# Shaping a nanobody against a viral thioredoxin domain

The target is a thioredoxin domain-containing protein from a viral metagenome.

Target sequence: MYQRIYIIQMETKTIVTEFESRHQFLDFLKSNPGFVVVKLGAEWCGPCKKIHNEVNDFFSRCPENVICCDIDVDDSFDLYAFLKSKKMVTGIPVIMVWKQGSVEYIPDYSYVGADKEGLANFVNMMLNIFGK

Starting nanobody, numbered sequentially rather than by an antibody scheme: QVQLQESGGGLVQAGGSLRLSCAASGTIVSKVSMGWYRQAPGKQREWVAGISKRGLTFYADFVKGRFTISRDNAKNTVFLQMNSLKPEDTAVYYCNRFAAELDDPDDPWGKGTQVTVSS

Structure prediction before any mutation:
């Protein structure tokens, strides 16, 4: 079966922007070089817009072995519906992180919401874990 | 501002059918993923069905093939065809964007439409 991974370039960092299915995402976790960071959001989501710059700054500061995914849930519907059905998400925005070797749908770390102080604390914790 | 107007509810006997409609404005239903939710008295609002902007559908486990979500892009309207209704389907039904936060009072929820299934 043909599978596509959607990307954009943000400066020198490659950002994954879409998974076609839950299966493509779970297969992607098998090639994790260190960490996979997924932000789930949508263009219509006010809270998502409030933290857009902070999330982009976080992605730009991630080391090379961290794969950053900026996922629109309207484009990656099957993945989001799957995570919703497993009660891993209740809404957006949410940031989820899988460490190398974690190949199941349950993330190792997550942050829910758009509180900027809470997000800054989460980002600092994650960058420390990444060895940055 | 997004406005959502649900209709088509009513009283029906178990085993019956209803078709719910959701007229949307301030959002284009063909450009986002849309969903139906329900809330029974004293319970949290729960997800029922979703439809992606590309037309893919997904249903909560309790639906078990009884409901069908669809949309009419020209009318900017989303539908829920409900068949083989059971008393436990009794609830107020709402539509929204599929990723809408369930307990966020700032999300643009409509008044909903009451579905009552008698035994």
């Amino acid at each position: 079966m043909y599978q596509r991974i959607y990307i954009i370039q943000m400066e020198t960092k490659t950002i994954v922007t879409e998974f076609e299915s839950r299966h493509q995402f779970l297969d992607f976790l098998k090639s994790n070089p260190g960490f996979v960071v997924v932000k789930l959001g949508a263009e219509w989501c006010g809270p998502c817009k409030k933290i857009h710059n902070e999330v982009n700054d976080f992605f730009s500061r991630c080391p090379e072995n961290v794969i950053c995914c900026d996922i629109d849930v309207d484009d990656s519907f099957d993945l989001y519906a799957f995570l919703k059905s497993k009660k891993m998400v209740t809404g957006i925005p949410v940031i989820m992180v899988w460490k190398q070797g974690s190949v199941e749908y349950i993330p190792d770390y997550s942050y829910v919401g758009a509180d900027k102080e809470g997000l800054a604390n989460f980002v600092n914790m994650m960058l420390n874990i990444f060895g940055k | 501002q997004v406005q959502l107007q649900e209709s088509g509810g009513g009283l029906v006997q178990a085993g019956g059918s209803l078709r719910l409609s959701c007229a949307a404005s301030g959002t284009i239903v063909s450009k986002v993923s849309m969903g139906w939710y329900r809330q029974a008295p004293g319970k949290q609002r729960e997800w029922v069905a979703g439809i992606s902007k590309r037309g893919l559908t997904f249903y909560a486990d309790f639906v078990k093939g009884r409901f069908t979500i669809s949309r009419d892009n020209a009318k900017n309207t989303v539908f829920l065809q409900m068949n083989s209704l059971k008393p436990e389907d009794t609830a107020v039904y709402y539509c929204n964007r599929f990723a809408a936060e369930l307990d966020d009072p700032d999300d643009p929820w409509g008044k909903g439409t009451q579905v009552t299934v008698s035994s």

All structures and outcomes here are model predictions, and none comes from an experiment.

## Side chains in CDR3 and CDR2

What happens when the binder's CDR3 takes the mutation glutamate 101 to serine? It is predicted to strengthen binding, and this design replaces the starting one as the reference. Glu101 only grazes the target's loop at Thr90, Gly91 and Ile92, and Ser101 still brushes Thr90 and Gly91. With no new contact to credit, the gain may come from removing a charge that has no partner.

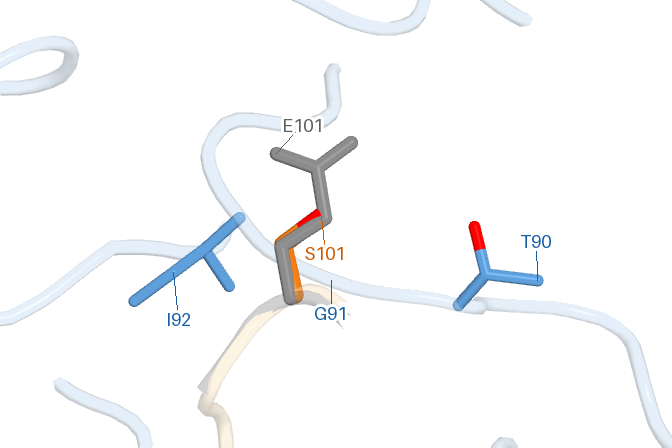
Glutamate 101 to serine near target Thr90, Gly91 and Ile92, with the old side chain gray, the new one orange and target residues blue. Here and below, any dashes link polar atoms that lie close in one sampled model; the text goes by what most predictions agree on, which may be fewer bonds.

How about a further change there, serine 101 to alanine? This is a better predicted binder and becomes the reference. Ala101 leaves the target's Thr90 and Gly91 and rests against Cys45. The binder's Ala100 and Leu102 now form backbone-to-backbone hydrogen bonds with target Ile92, and Leu102 also meets Gly91, although binder Val32 loses contact with target Trp44. A small nonpolar side chain seems to let CDR3 settle alongside the target's loop.

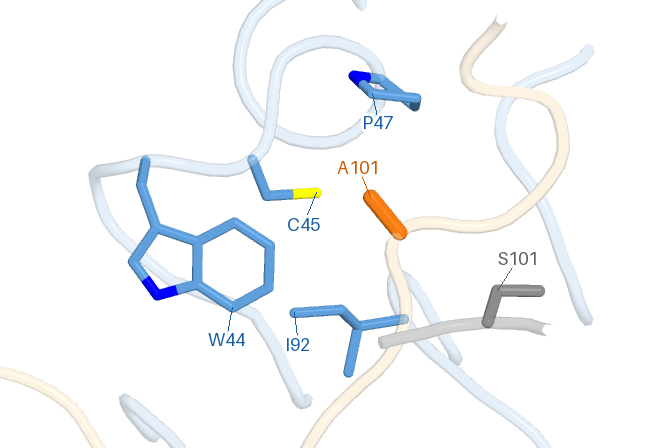
Serine 101 to alanine near target Trp44, Cys45, Pro47 and Ile92, with the old binder laid onto the new pose.

Over in CDR2, what does serine 52 to tyrosine do? It is predicted to weaken binding greatly, so Ser52 stays. The tyrosine still touches the target's Phe77 and adds a hydrogen bond to the backbone of Asp75. But the binder's Trp47, Leu56 and Phe58 lose their contacts with target Lys84, Phe77 and Ala81, respectively. The ring probably props the binder away from that helix, a cost the new hydrogen bond cannot repay.

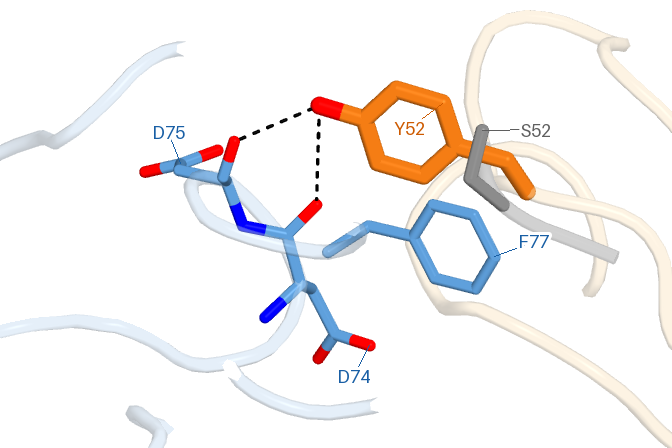
Serine 52 to tyrosine beside target Asp74, Asp75 and Phe77.

Back in CDR3, how does leucine 102 to proline fare? The mutation is predicted to be deleterious and is dropped. Leu102 lies against the target's Gly91 and Ile92 and bonds to the Ile92 backbone, whereas Pro102 makes no lasting contact. Binder Ala100 also loses its bond to Ile92, and Ala101 leaves target Cys45. Proline has no amide hydrogen and restricts the backbone, either of which could undo the pairing.

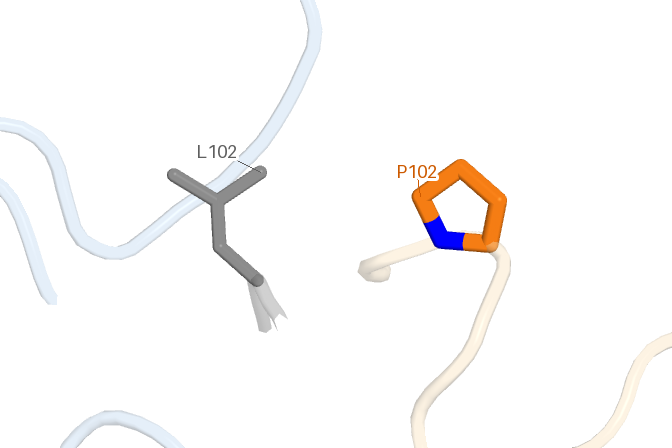
Leucine 102 to proline, with the old binder laid onto the new pose and no target residue near enough to draw.

## Around the target's Phe77 helix

What comes of pairing leucine 56 to serine in CDR2 with phenylalanine 98 to leucine in CDR3? The design is predicted to bind more tightly, and both mutations enter the reference. Ser56 still touches the target's Phe77. Leu98 gives up Ala81 but keeps Phe77, Tyr80 and Lys84, including its backbone hydrogen bond to that lysine.

Elsewhere, the binder's framework residues Tyr37 and Trp47 gain contacts with target Lys84 and Ala81, respectively, and binder Phe58 reaches target Phe82. Smaller side chains may let the helix sit closer, though neither mutation can take the credit alone.

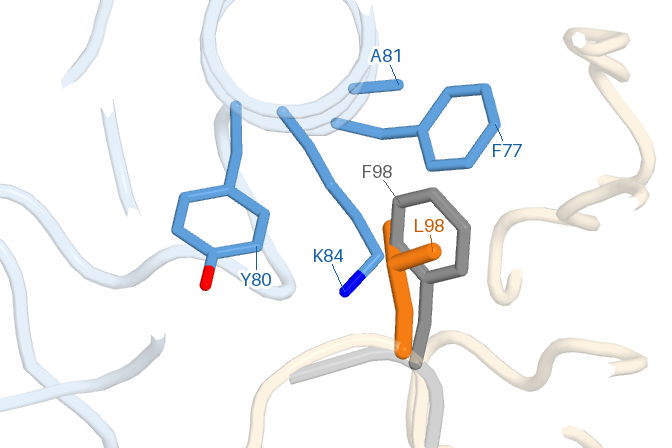
Phenylalanine 98 to leucine among target Phe77, Tyr80, Ala81 and Lys84.

What about phenylalanine 58 to aspartate in CDR2, together with alanine 101 to glutamate in CDR3? The result is a much poorer predicted binder, and neither is kept. Both acids find salt bridges, Asp58 with the target's Arg22 and Glu101 with its Lys84. However, position 58 loses target Phe82 and Ser85, and position 101 leaves Cys45. Binder Ser33 comes off target Phe77, while the backbone bonds from binder Leu98 to Lys84 and Ala100 to Ile92 disappear. Exposed salt bridges appear to be a poor trade for that close fit.

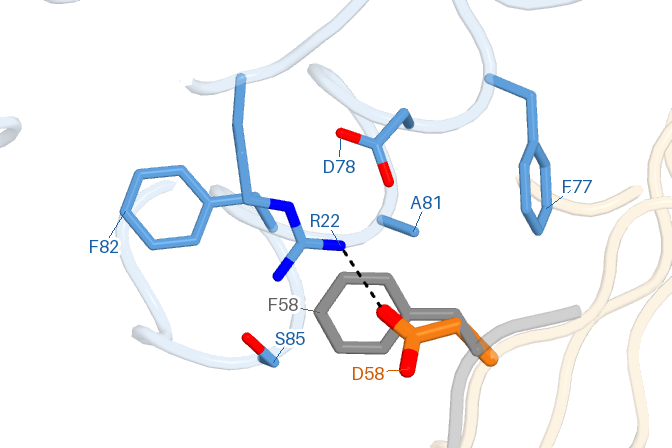
Phenylalanine 58 to aspartate near target Arg22, Phe77, Ala81, Phe82 and Ser85.

In CDR1, what is the effect of serine 33 to tyrosine? Predicted binding weakens sharply, and the reference stands. Like the serine, Tyr33 touches the target's Phe77 and hydrogen bonds to Asp74 through its own backbone, and binder Lys53 gains contact with Asp74. Yet the framework's Tyr37 loses target Lys84, and its Trp47 loses both Ala81 and Lys84. As at position 52, added bulk near Phe77 seems to tip the framework off the helix.

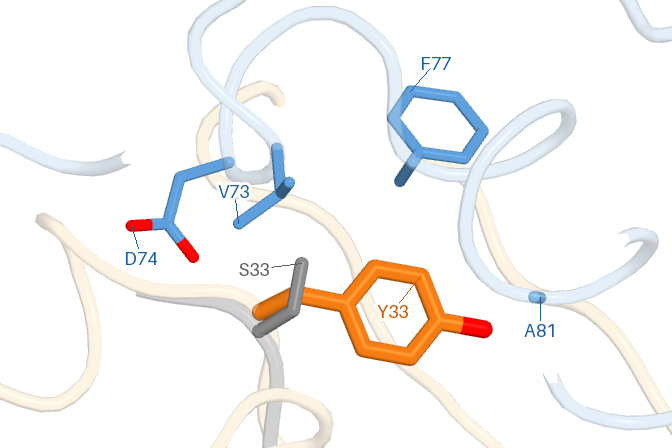
Serine 33 to tyrosine beside target Val73, Asp74, Phe77 and Ala81.

How does the binder respond to glycine 50 to asparagine in CDR2, plus arginine 97 to glycine in CDR3? The pair is predicted to be strongly deleterious and is set aside. In the reference, Gly50 just brushes the target's Phe77, and Arg97 lies against its Trp44. The new design has no reliable modelled placement, so its contacts cannot be read. Crowding by the asparagine and loss of the arginine's contact are both plausible causes.

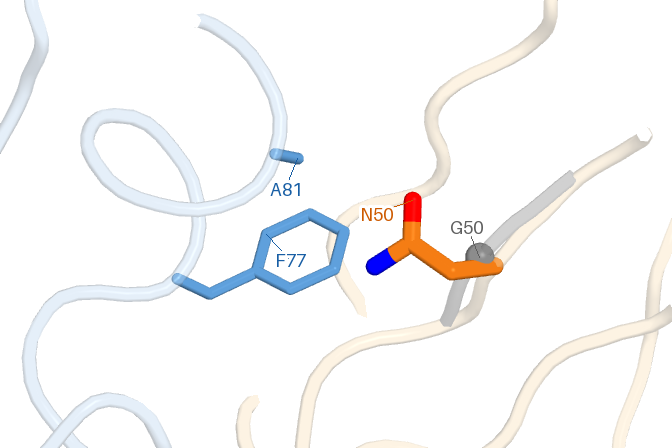
Glycine 50 to asparagine near target Phe77 and Ala81, with the variant laid onto the earlier design's pose.

## CDR3 and its neighbors

Where does leucine 102 to tyrosine lead? This CDR3 mutation is predicted to be neutral, and leucine remains. Tyr102 preserves the backbone bond to the target's Ile92, while its packing shifts from Gly91 and Ile92 to the strand residue Val112 and neighboring Gly113. One patch of contact apparently substitutes for the other.

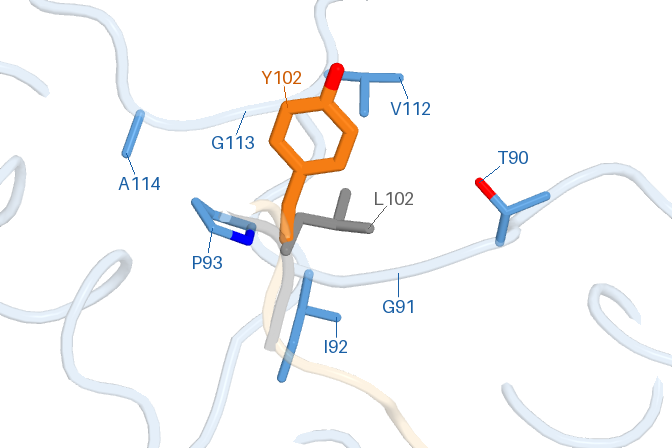
Leucine 102 to tyrosine near target Gly91, Ile92, Pro93, Val112 and Gly113.

What follows from arginine 97 to lysine and aspartate 104 to glutamine, both in CDR3? The design is predicted to bind far more weakly and is not carried forward. Lys97 still meets the target's Trp44, and Gln104 still meets its Pro47. Binder Val32, Lys53 and Phe58 even gain contacts with target Trp44, Asp74 and Asp78, respectively, but the framework's Tyr37 and Trp47 lose their hold on target Ala81 and Lys84. This suggests a shifted pose, although the contacts do not reveal which mutation causes it.

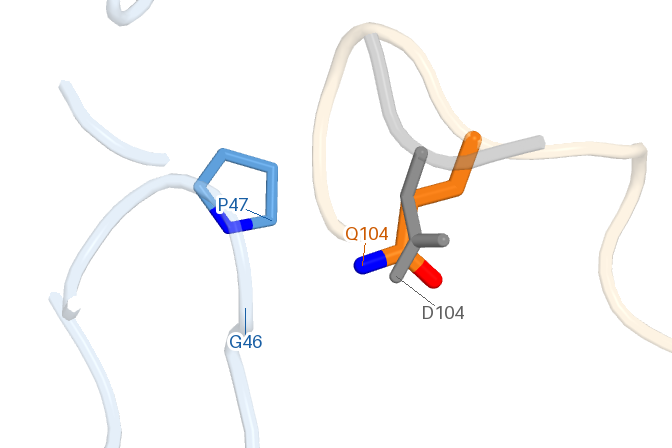
Aspartate 104 to glutamine beside target Gly46 and Pro47.

And alanine 101 to isoleucine, in the same loop? It makes a poorer predicted binder, so alanine is retained. Ile101 keeps the target's Cys45 and also reaches Trp44 and Pro47, but binder Trp47 comes away from target Ala81. The branched side chain may gain its local packing by nudging the rest of the binder out of place.

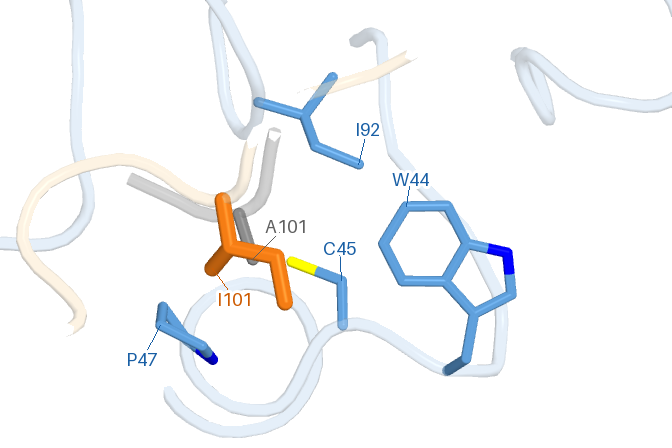
Alanine 101 to isoleucine against target Trp44, Cys45, Pro47 and Ile92.

How do phenylalanine 58 to tyrosine in CDR2 and alanine 99 to threonine in CDR3 perform together? They are predicted to weaken binding severely, leaving the reference unchanged. Phe58 normally spans the target's Arg22, Phe77, Ala81, Phe82 and Ser85, while Ala99 nestles among Trp44, Tyr80 and Ile92. The altered binder has no trustworthy pose. Each mutation adds bulk and a hydroxyl to a largely nonpolar site, so either could be responsible.

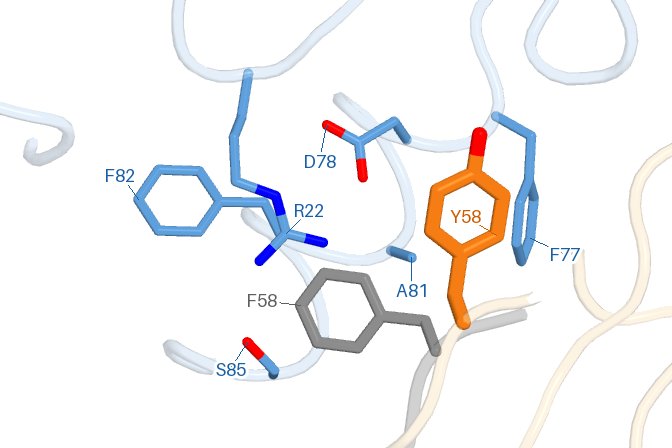
Phenylalanine 58 to tyrosine near target Arg22, Phe77, Ala81, Phe82 and Ser85.

## Between the target's helix and its Ile92 loop

What if CDR3 combines leucine 98 to phenylalanine with leucine 102 to alanine? The design is predicted to bind more weakly, and both leucines stay. The restored Phe98 regains the target's Ala81, while Ala102 keeps Gly91 and the backbone bond to Ile92 but no longer packs against Ile92. Binder Lys53 gains target Asp74, whereas binder Tyr37, Trp47 and Ser56 lose target Lys84, Ala81 and Phe77, respectively. The framework contacts lost are those that arrived with Leu98, hinting that phenylalanine displaces them, but Ala102 may share the cost.

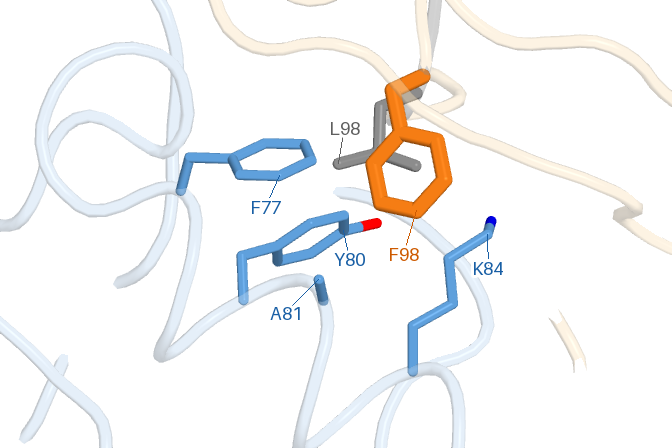
Leucine 98 to phenylalanine among target Phe77, Tyr80, Ala81 and Lys84.

How does CDR3 take alanine 100 to tyrosine? Predicted binding falls steeply, and the mutation is discarded. The backbone bond to the target's Ile92 survives and binder Ala99 picks up target Val73, but the ring adds no packing of its own. Binder Trp47, Ser56 and Phe58 lose target Ala81, Phe77 and Phe82, respectively, so accommodating it probably disturbs the fit along the helix.

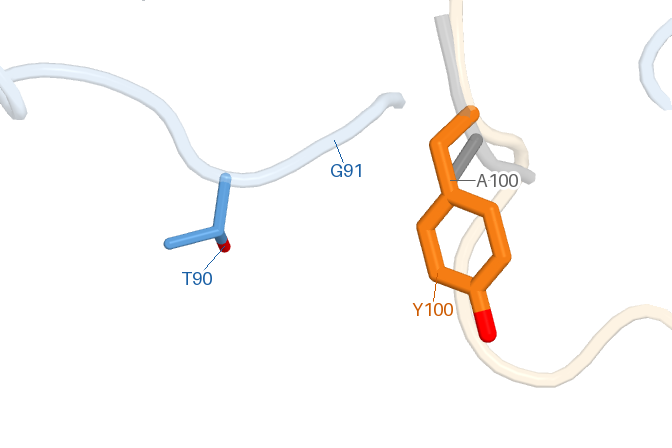
Alanine 100 to tyrosine near target Thr90 and Gly91.

What does leucine 102 to tryptophan bring to this loop? It is predicted to be highly deleterious, and leucine stays. Trp102 keeps the leucine's contacts and extends to the target's Val112 and Gly113. However, binder Ala101 leaves target Cys45, and binder Trp47 leaves target Ala81. Since tyrosine is tolerated here, the likely trouble is the larger double ring rather than aromatic character itself.

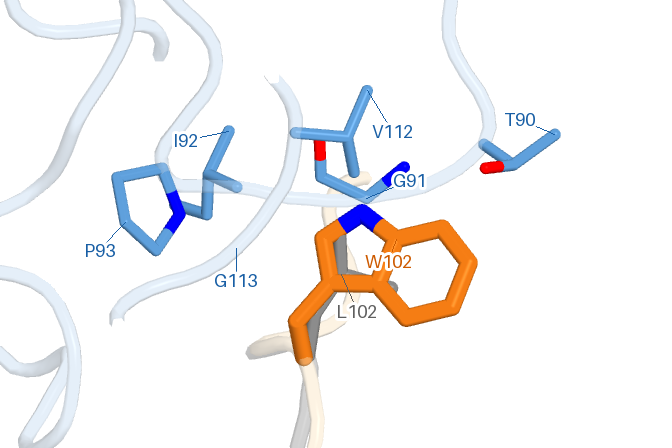
Leucine 102 to tryptophan near target Gly91, Ile92, Pro93, Val112 and Gly113.

What is the outcome of alanine 99 to methionine, also in CDR3? This is a far poorer predicted binder, and it is not adopted. Ala99 fits among the target's Trp44, Tyr80 and Ile92, but with methionine no dependable pose emerges. The pocket is probably too small for a long side chain, even a nonpolar one.

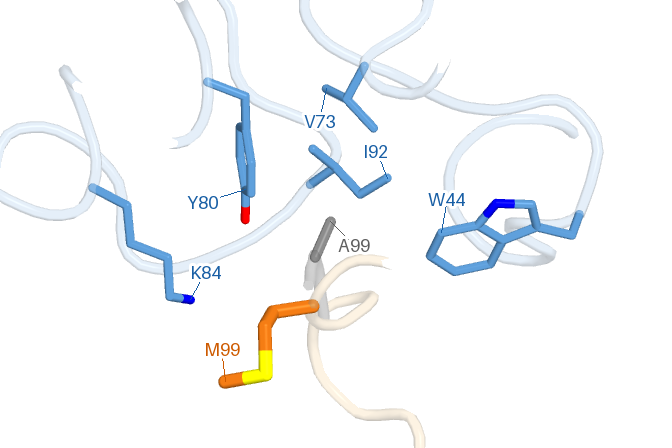
Alanine 99 to methionine near target Trp44, Val73, Tyr80, Lys84 and Ile92.

## The interface as a whole

The best design carries leucine 56 to serine, phenylalanine 98 to leucine and glutamate 101 to alanine. It is predicted to bind much more tightly than the starting nanobody, and its interface is modelled with confidence.

Final sequence: QVQLQESGGGLVQAGGSLRLSCAASGTIVSKVSMGWYRQAPGKQREWVAGISKRGSTFYADFVKGRFTISRDNAKNTVFLQMNSLKPEDTAVYYCNRLAAALDDPDDPWGKGTQVTVSS

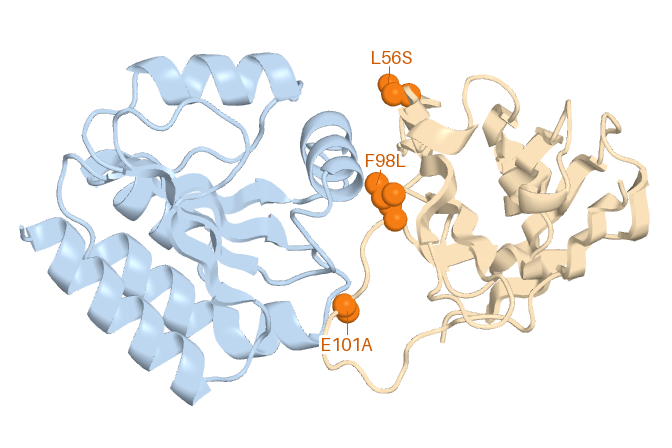
The whole final complex, with the target pale blue, the binder pale orange and side chains that differ from the start as orange spheres.

Along the target's helix from Phe77 to Ser85, the predictions favor the binder's nonpolar Phe58, small residues at 33 and 52, and Ser56 paired with Leu98. That arrangement lets framework Tyr37 and Trp47 reach the helix, and many of the poorer predicted binders lose some of that contact. The binder's Gly50, Arg97 and Asp104 look safest left alone, though they change only in paired mutations.

Around the target's Trp44, Cys45 and Ile92, the predictions favor alanines at binder positions 99, 100 and 101, followed by leucine or tyrosine at 102, with the backbones of 100 and 102 bonded to Ile92. They disfavor proline or tryptophan at 102, glutamate at 101, bulk at 33, 52 or 99 through 101, and any new contact that comes at the expense of the close fit along the helix.